# A minibinder against ribosomal protein bL17

The binder covers a mostly helical surface of large ribosomal subunit protein bL17 from Metamycoplasma arthritidis, where exposed leucines lie among lysines and small polar residues. It is a 90-residue minibinder that meets this surface with helices 2 and 3. All structures and binding outcomes here come from computation, and none has been measured.

Target sequence: MANPKQVFRRNTEWWNHVERSLVTDLLIHGEIKTTLERAKRIKSKAEKMITLGKLNTLASRRQALKYLRLIPSKVANKDSVQYLFDTIAPKYKNRAGGYTRIIKIQNRAGDNAKMALIQLV

Starting binder: SRLQELAREMEEAMENEDFRAFTEAAMEAKEEVPGEPEEVKRRFEDLVAAHAQYMLVPDDDDQDEIERKFRNWQVALRRFMEAVERAANQ

Modelled complex:
Amino acid sequence: MANPKQVFRRNTEWWNHVERSLVTDLLIHGEIKTTLERAKRIKSKAEKMITLGKLNTLASRRQALKYLRLIPSKVANKDSVQYLFDTIAPKYKNRAGGYTRIIKIQNRAGDNAKMALIQLV
Amino acid sequence: SRLQELAREMEEAMENEDFRAFTEAAMEAKEEVPGEPEEVKRRFEDLVAAHAQYMLVPDDDDQDEIERKFRNWQVALRRFMEAVERAANQ
Repeated sequence: MANPKQVFRRNTEWWNHVERSLVTDLLIHGEIKTTLERAKRIKSKAEKMITLGKLNTLASRRQALKYLRLIPSKVANKDSVQYLFDTIAPKYKNRAGGYTRIIKIQNRAGDNAKMALIQLV
Repeated sequence: SRLQELAREMEEAMENEDFRAFTEAAMEAKEEVPGEPEEVKRRFEDLVAAHAQYMLVPDDDDQDEIERKFRNWQVALRRFMEAVERAANQ
């Protein structure tokens, strides 16, 4: 039987990868459909990434590079960090917070999971 | 000076863990820092890095690591405030 703390740490590492992927997808696409639980968990981190984009210093770019998955944005022809800093964050220059919202949607067929849209506002 | 006021606002926000208030003060400070000596510019970048590292810490990280990142943020802010004070006295 695996050590309980080792199992917990591996699940945490897996979730951190899932979280980063979901946050990256949200920023690139402007909205994503996911479970309500996942939407709630990523909301804070997505808004913090927009905050880093607004600060737009060498340090804030380095921290965004460490967190986000570097995948191309089809729309902007930029990687995710470039898109955050050049396109997304400037939209929120005059807004102090509340950059995302969660909308409950129809439960998923099959397993009846509670689903949500999380959107950049 | 305005930067001295902003540094105090950042300190108050840090003590309250008010990331939104900290960011607002930091964004205004960013506009003031280019006119300052290199030490102030360097300390500002260090402060932004330390703030981001604490802000992005995993919620379930080791408590000692969470506390260390908070202390790093405190130290970075103190160094920035000191650099601002030195520049103001020149």

Each candidate is made from, and compared with, the current lead, which is initially the starting binder. Mutations always refer to the binder.

## Glu24Trp + Val57Met + Asp60Arg

Predicted binding after these mutations is far worse than that of the current lead. The original residues are peripheral: Glu24 on helix 2 grazes target Lys54 and Ala96, while on helix 3 Val57 grazes target Lys45, and Asp60 target Phe8 and Thr12. The candidate cannot be placed reliably, and no single mutation can be blamed.

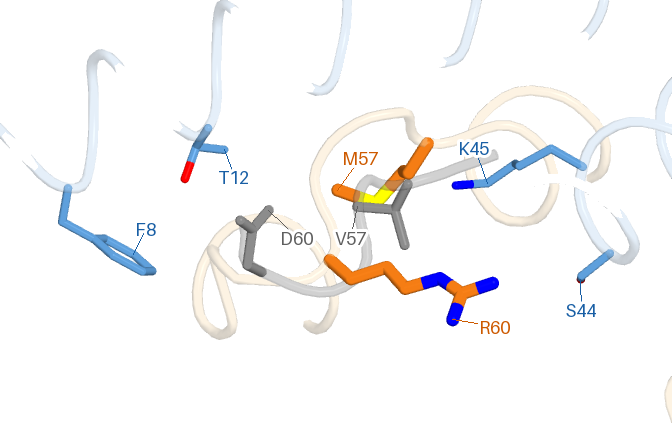
Asp60Arg and Val57Met overlaid on the earlier pose near target Phe8, Thr12 and Lys45, with old side chains gray, new ones orange and target residues blue. In every panel, a dashed line is a polar contact in that particular model; some don't hold up in repeat predictions, and the text doesn't count them.

## Lys30Glu

Computed affinity following Lys30Glu turns out much lower. Lys30, on helix 2, hydrogen-bonds to the backbone of target Leu55 and rests against that residue and Thr57. Glutamate cannot donate a hydrogen bond to a backbone carbonyl, which may be why no dependable pose emerges.

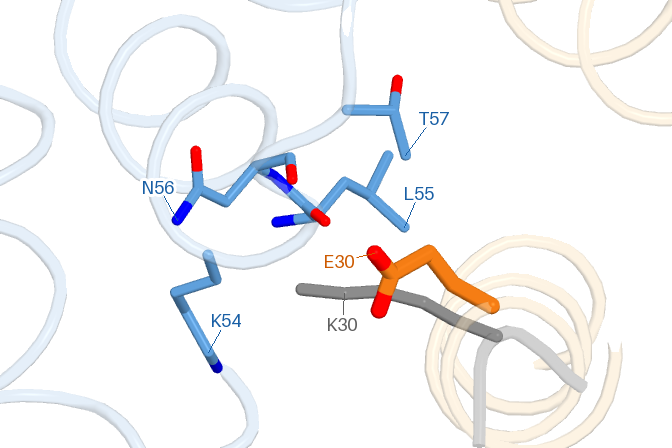
Lys30Glu overlaid on the earlier pose beside target Leu55, Asn56 and Thr57.

## Ala49Ile + Leu56Glu

This candidate shows sharply reduced predicted binding. On helix 3, Ala49 only brushes target Ala59 and Gln63, while Leu56 lies against target Met49. The mutated binder has no convincing placement. A charge in place of that nonpolar contact is a plausible cause, though the bulkier isoleucine may contribute.

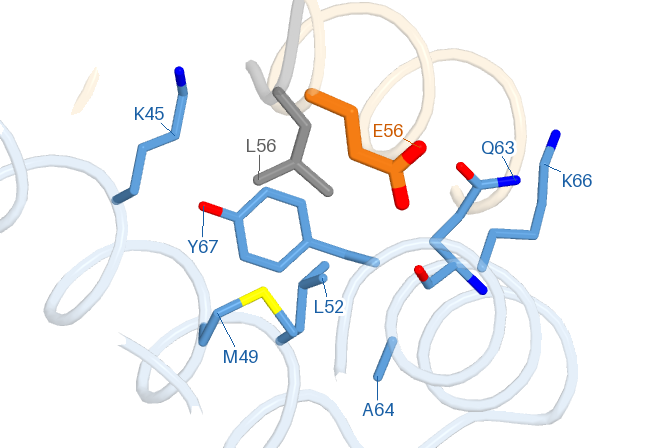
Leu56Glu overlaid on the earlier pose among target Met49, Leu52, Gln63 and Tyr67.

## Leu56Asp

Against the current lead, the modelled binding of Leu56Asp is judged far worse. A short, charged side chain replaces the leucine touching target Met49, and the pose becomes uncertain. With only one residue changed, this suggests that the position needs hydrophobic packing.

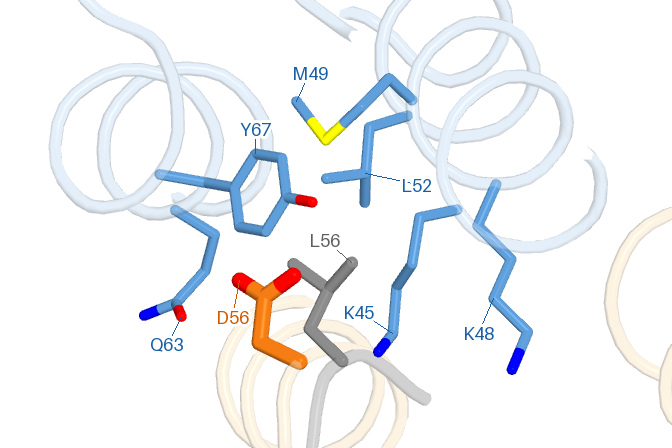
Leu56Asp overlaid on the earlier pose near target Met49, Leu52 and Tyr67.

## Glu45Arg + Gln53Lys

This pair is expected to give a much poorer binder than the current lead. On helix 3, Glu45 hydrogen-bonds to target Thr57 and the Ala59 backbone, and Gln53 leans on target Gln63. No reliable complex results. Two new positive charges may suit this lysine-rich surface badly, but their effects cannot be separated.

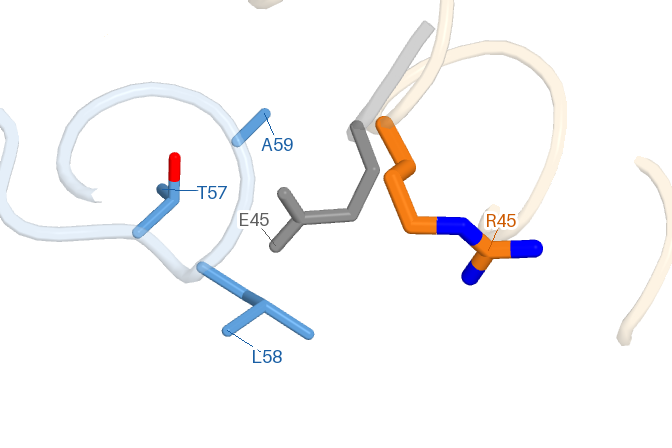
Glu45Arg with target Thr57, Leu58 and Ala59.

## Phe44Leu

With Phe44Leu, predicted binding falls far below that of the current lead. Phe44, on helix 3, hardly reaches target Thr57, yet the candidate has no trustworthy pose. The contacts do not explain this; the ring may support the binder's own fold.

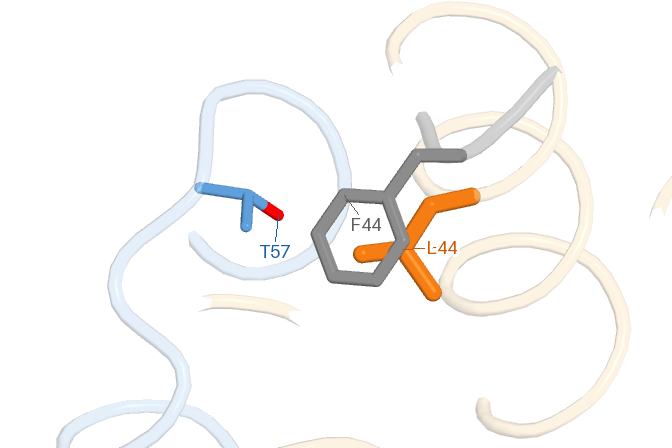
Phe44Leu beside target Thr57.

## Thr23Ala + Glu31Lys

Modelled affinity following these helix 2 mutations turns out higher. Thr23 sits against target Thr51, whereas the smaller alanine only skims Thr51 and Leu55. Binder position 31 makes no lasting target contact before or after. Alanine may favor the helix or ease the fit, but neither mutation is tested alone. Both carry forward into the new lead.

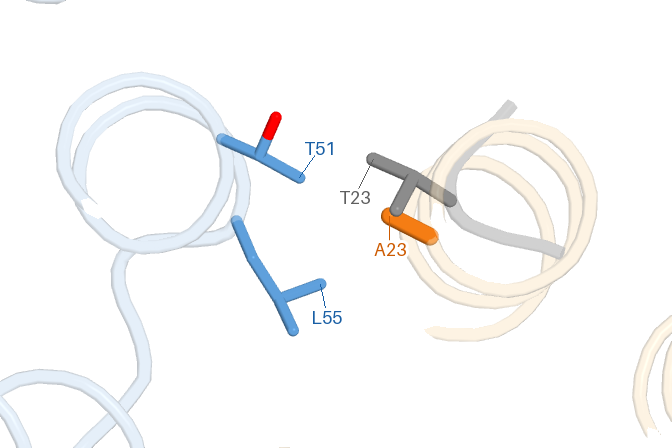
Thr23Ala with target Thr51 and Leu55.

## Met55Trp + Val57Ala + Pro58Lys

This helix 3 candidate shows improved predicted binding. Met55 contacts target Lys48 and Leu52, with a hydrogen bond from its backbone to Lys48; tryptophan retains only the packing against Lys48. The light contact of Val57 with target Lys45 disappears, as does the packing of Pro58 against target Asn16.

Elsewhere, binder Phe19 gains contact with target Thr51, and binder Asp59 trades its salt bridge to target Lys45 for packing against Lys45 and Lys48. Binder Arg20 loses its salt bridge to target Glu47. A broad ring along lysine's aliphatic stem could help, as could removing proline from a helix, but the credit cannot be assigned. All three mutations carry forward.

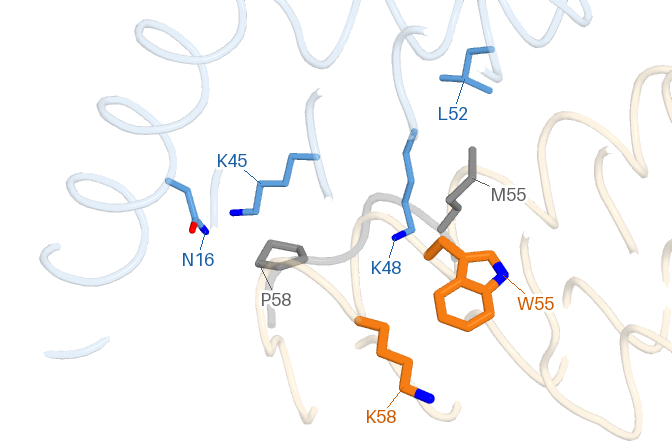
Met55Trp and Pro58Lys with target Asn16, Lys45, Lys48 and Leu52.

## His51Trp

Compared with the current lead, His51Trp is judged better in computed binding. The histidine on helix 3 has no persistent target contact, while tryptophan reaches target Leu52 and Leu55. Covering these exposed leucines with a large ring probably explains the gain. Binder Ala26 also meets target Leu55, and the binder's Asp59 backbone hydrogen-bonds to target Lys45, although binder Glu45 loses its packing against target Ala59. This candidate becomes the current lead.

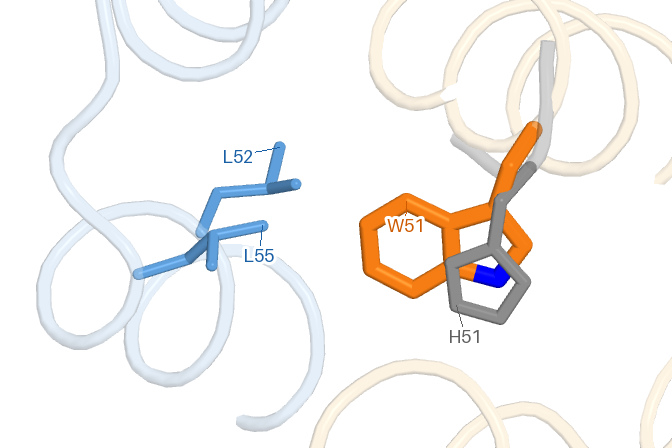
His51Trp with target Leu52 and Leu55.

## Glu45Asp + Arg86Lys

These mutations are predicted to make a poorer binder than the current lead. Glu45 hydrogen-bonds to target Thr57 and the backbones of Leu58 and Ala59, and rests against Leu58. Aspartate bonds to and touches only Ala59, suggesting that it is too short for the full network. Binder Asp59 loses its hydrogen bond to target Lys45, and binder Asp60 its packing with target Asn16 and salt bridge with target Arg20. Position 86 on helix 4 stays off the interface, though an effect there is not excluded.

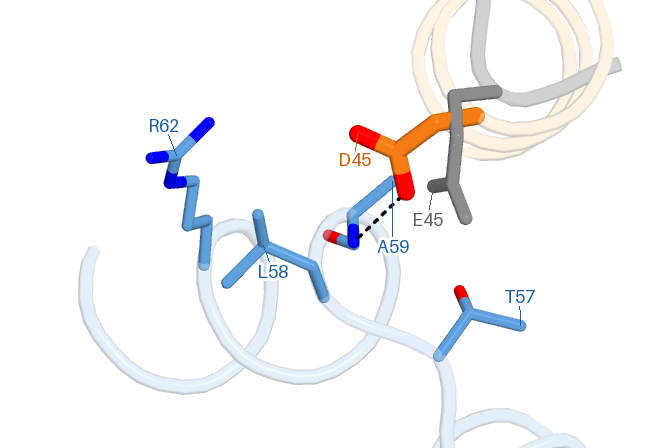
Glu45Asp with target Thr57, Leu58, Ala59 and Arg62.

## Asn72Glu

Binding after Asn72Glu is computed to be far worse than that of the current lead. Neither side chain at this helix 4 position steadily touches the target, yet the pose shifts. Binder Phe19 leaves target Thr51, binder Leu56 leaves target Tyr67, and binder Asp59 loses its bond to target Lys45. Direct contacts do not explain the shift.

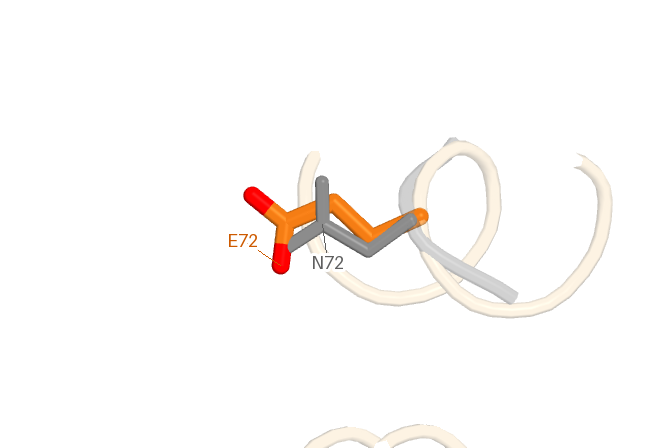
Asn72Glu with the old binder overlaid on the new pose and no target residue near enough to draw.

## Asp59Tyr

Predicted affinity following Asp59Tyr comes out far lower. Asp59, on helix 3, lies against target Lys45 and bonds to it through its own backbone. Tyrosine instead meets target Lys5, Phe8, Trp14 and Arg38, while binder Trp51, Gln53 and Trp55 lose target Leu55, Gln63 and Lys48, respectively. The ring's new contacts seem to come at the expense of the central interface.

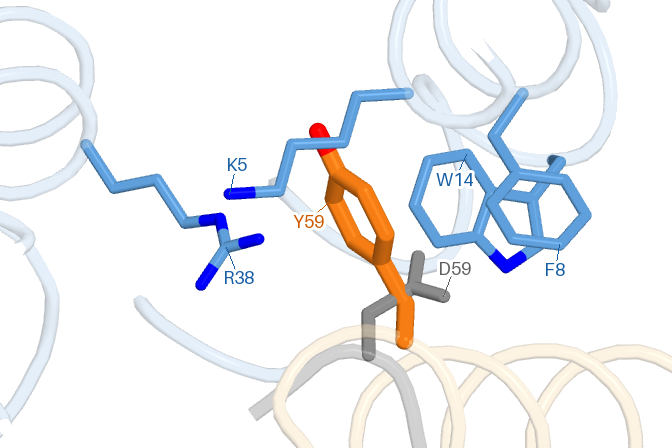
Asp59Tyr near target Lys5, Phe8, Trp14 and Arg38, with the old binder overlaid on the new pose.

## Glu24Ala + Gln53Asn + Asp59Lys

This candidate shows greatly reduced binding in the model. Beforehand, Glu24 grazes target Ala96, Gln53 contacts target Gln63, and Asp59 engages target Lys45; afterwards, no pose is credible. Removing two acids and adding a lysine near a basic surface may cause repulsion, though shortening Gln53 could also matter.

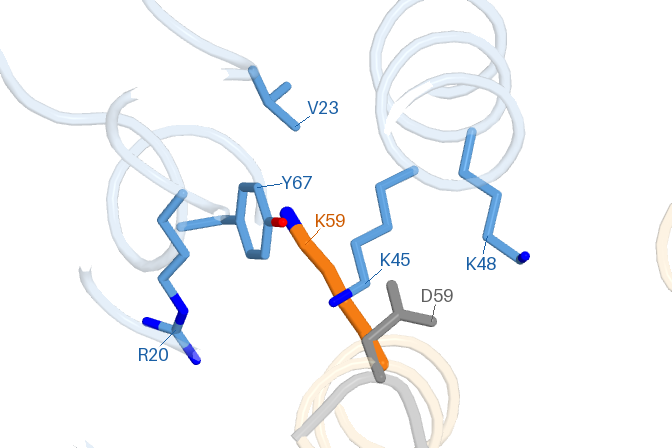
Asp59Lys overlaid on the earlier pose near target Arg20, Lys45 and Lys48.

## Glu45Lys

Set against the current lead, Glu45Lys is judged far worse in predicted binding. Glutamate's hydrogen bonds to target Thr57, Leu58 and Ala59 give way to a faint contact with Ala59. Lysine cannot accept hydrogen bonds from backbone amides, which likely accounts for the loss. Binder Asp59 and Asp60 also lose interactions with target Lys45, Asn16 and Arg20.

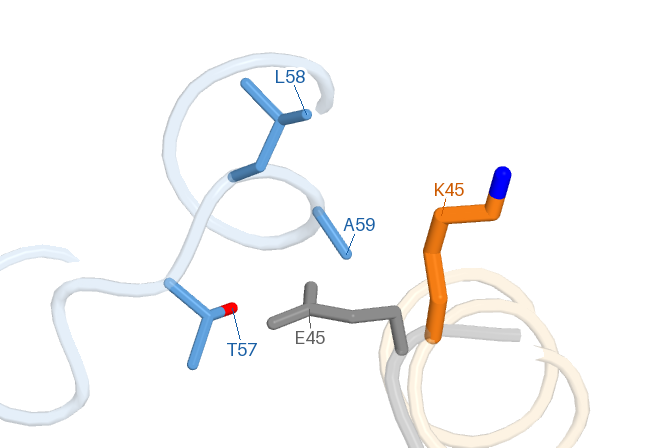
Glu45Lys with target Thr57, Leu58 and Ala59.

## Phe19Glu + Glu45Leu

This pair is expected to yield a far poorer binder than the current lead. Phe19, on helix 2, lies against target Lys48 and Thr51, whereas glutamate there makes no stable contact. Leu45 merely brushes the target's Thr57 to Ala59 stretch, and its side chain cannot hydrogen-bond. Binder Trp55 and Leu56 gain contacts around target Lys48, but binder Ala26 and Trp51 lose target Leu55. Either mutation could be responsible.

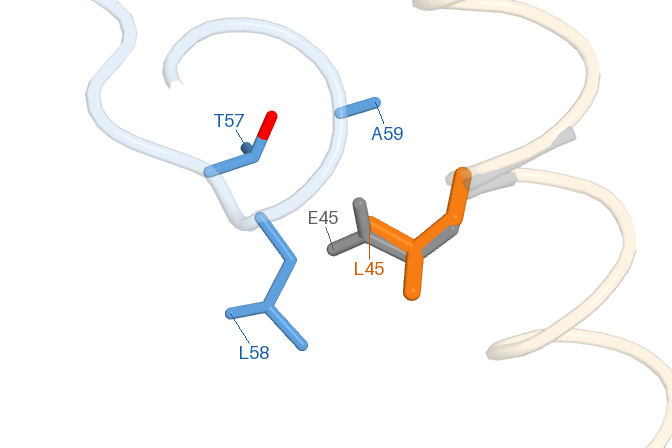
Glu45Leu with target Thr57, Leu58 and Ala59.

## Leu56Glu

Modelled binding after Leu56Glu alone is far worse than that of the current lead. In this lead, Leu56 rests against target Tyr67. Glutamate instead forms a salt bridge with target Lys66, and the pose moves. Binder Phe19 and Ala23 gain contact with target Leu55, but binder Ala26 loses it, and binder Lys30 loses its bonds to the target backbone. The ion pair apparently cannot replace hydrophobic packing, consistent with Leu56Asp.

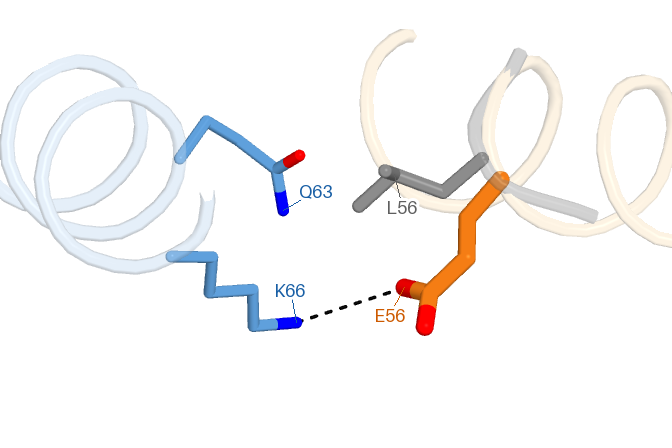
Leu56Glu near target Gln63 and Lys66, with the old binder overlaid on the new pose.

## Asp62Glu

Computed affinity following Asp62Glu is about unchanged. Asp62, in a loop, has no regular target partner, while the longer glutamate forms a salt bridge with target Arg9. Binder Trp55 and Leu56 gain contacts around target Lys48, but binder Phe19 loses target Lys48 and Thr51, and binder Glu45 loses its bond to target Thr57. Gains and losses may cancel, and the mutation is not kept.

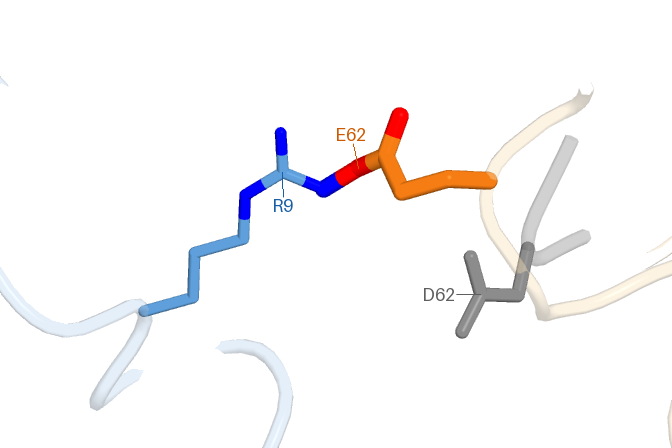
Asp62Glu near target Arg9, with the old binder overlaid on the new pose.

## Pro37Ser + Val75Ala

This candidate shows reduced predicted binding. Neither position 37, in a loop, nor position 75, on helix 4, holds a target contact before or after. Binder Asp61 gains target Phe8, while binder Asp59 loses target Lys45 and binder Asp60 its packing with target Asn16. The cause is unclear, but could involve loop flexibility or internal packing.

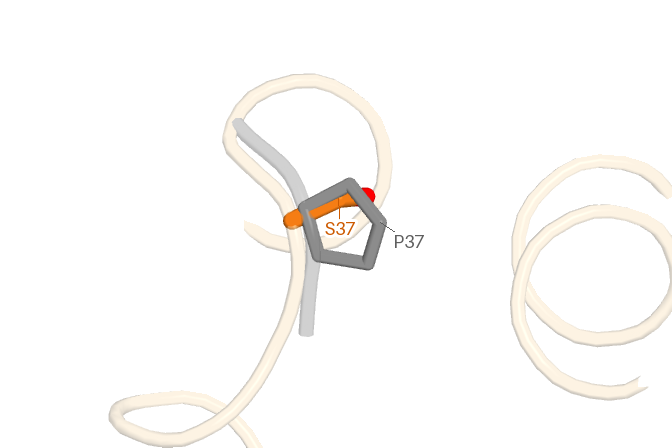
Pro37Ser, with no target residue near enough to draw.

## The resulting design

The best design is the His51Trp candidate, which carries Thr23Ala + Glu31Lys + His51Trp + Met55Trp + Val57Ala + Pro58Lys. It is predicted to bind far better than the starting binder, with a confidently modelled interface.

Final binder: SRLQELAREMEEAMENEDFRAFAEAAMEAKKEVPGEPEEVKRRFEDLVAAWAQYWLAKDDDDQDEIERKFRNWQVALRRFMEAVERAANQ

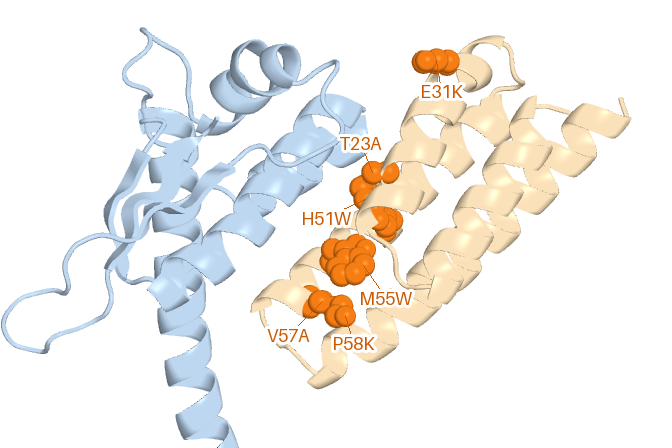
The whole final complex, with the target pale blue, the binder pale orange and side chains that differ from the start as orange spheres.

## What this target wants from a binder

The predictions favor nonpolar cover for target Leu52 and Leu55. Binder Trp51 spans both, and binder Ala26, Met27 and Val48 join it around Leu55. Beside this patch, the binder's aromatic Phe19 and Trp55 lie against target Lys48, and position 56 fares better with leucine, against target Tyr67, than with either acid.

Around that center, the predictions favor specific polar partners. Binder Lys30 donates hydrogen bonds to the target backbone at Leu55 and Asn56, and binder Glu45 has the reach to accept them from target Thr57 through Ala59. Binder Asp59 sits against target Lys45, and binder Asp60 engages target Asn16 and Arg20.

The modelled outcomes argue against charge reversal at binder positions 30 and 45, acids at 56 and tyrosine at 59. They also favor keeping binder Phe44 and Asn72, despite little or no target contact. A new salt bridge or ring contact brings no predicted gain here when the central contacts are disturbed along with it.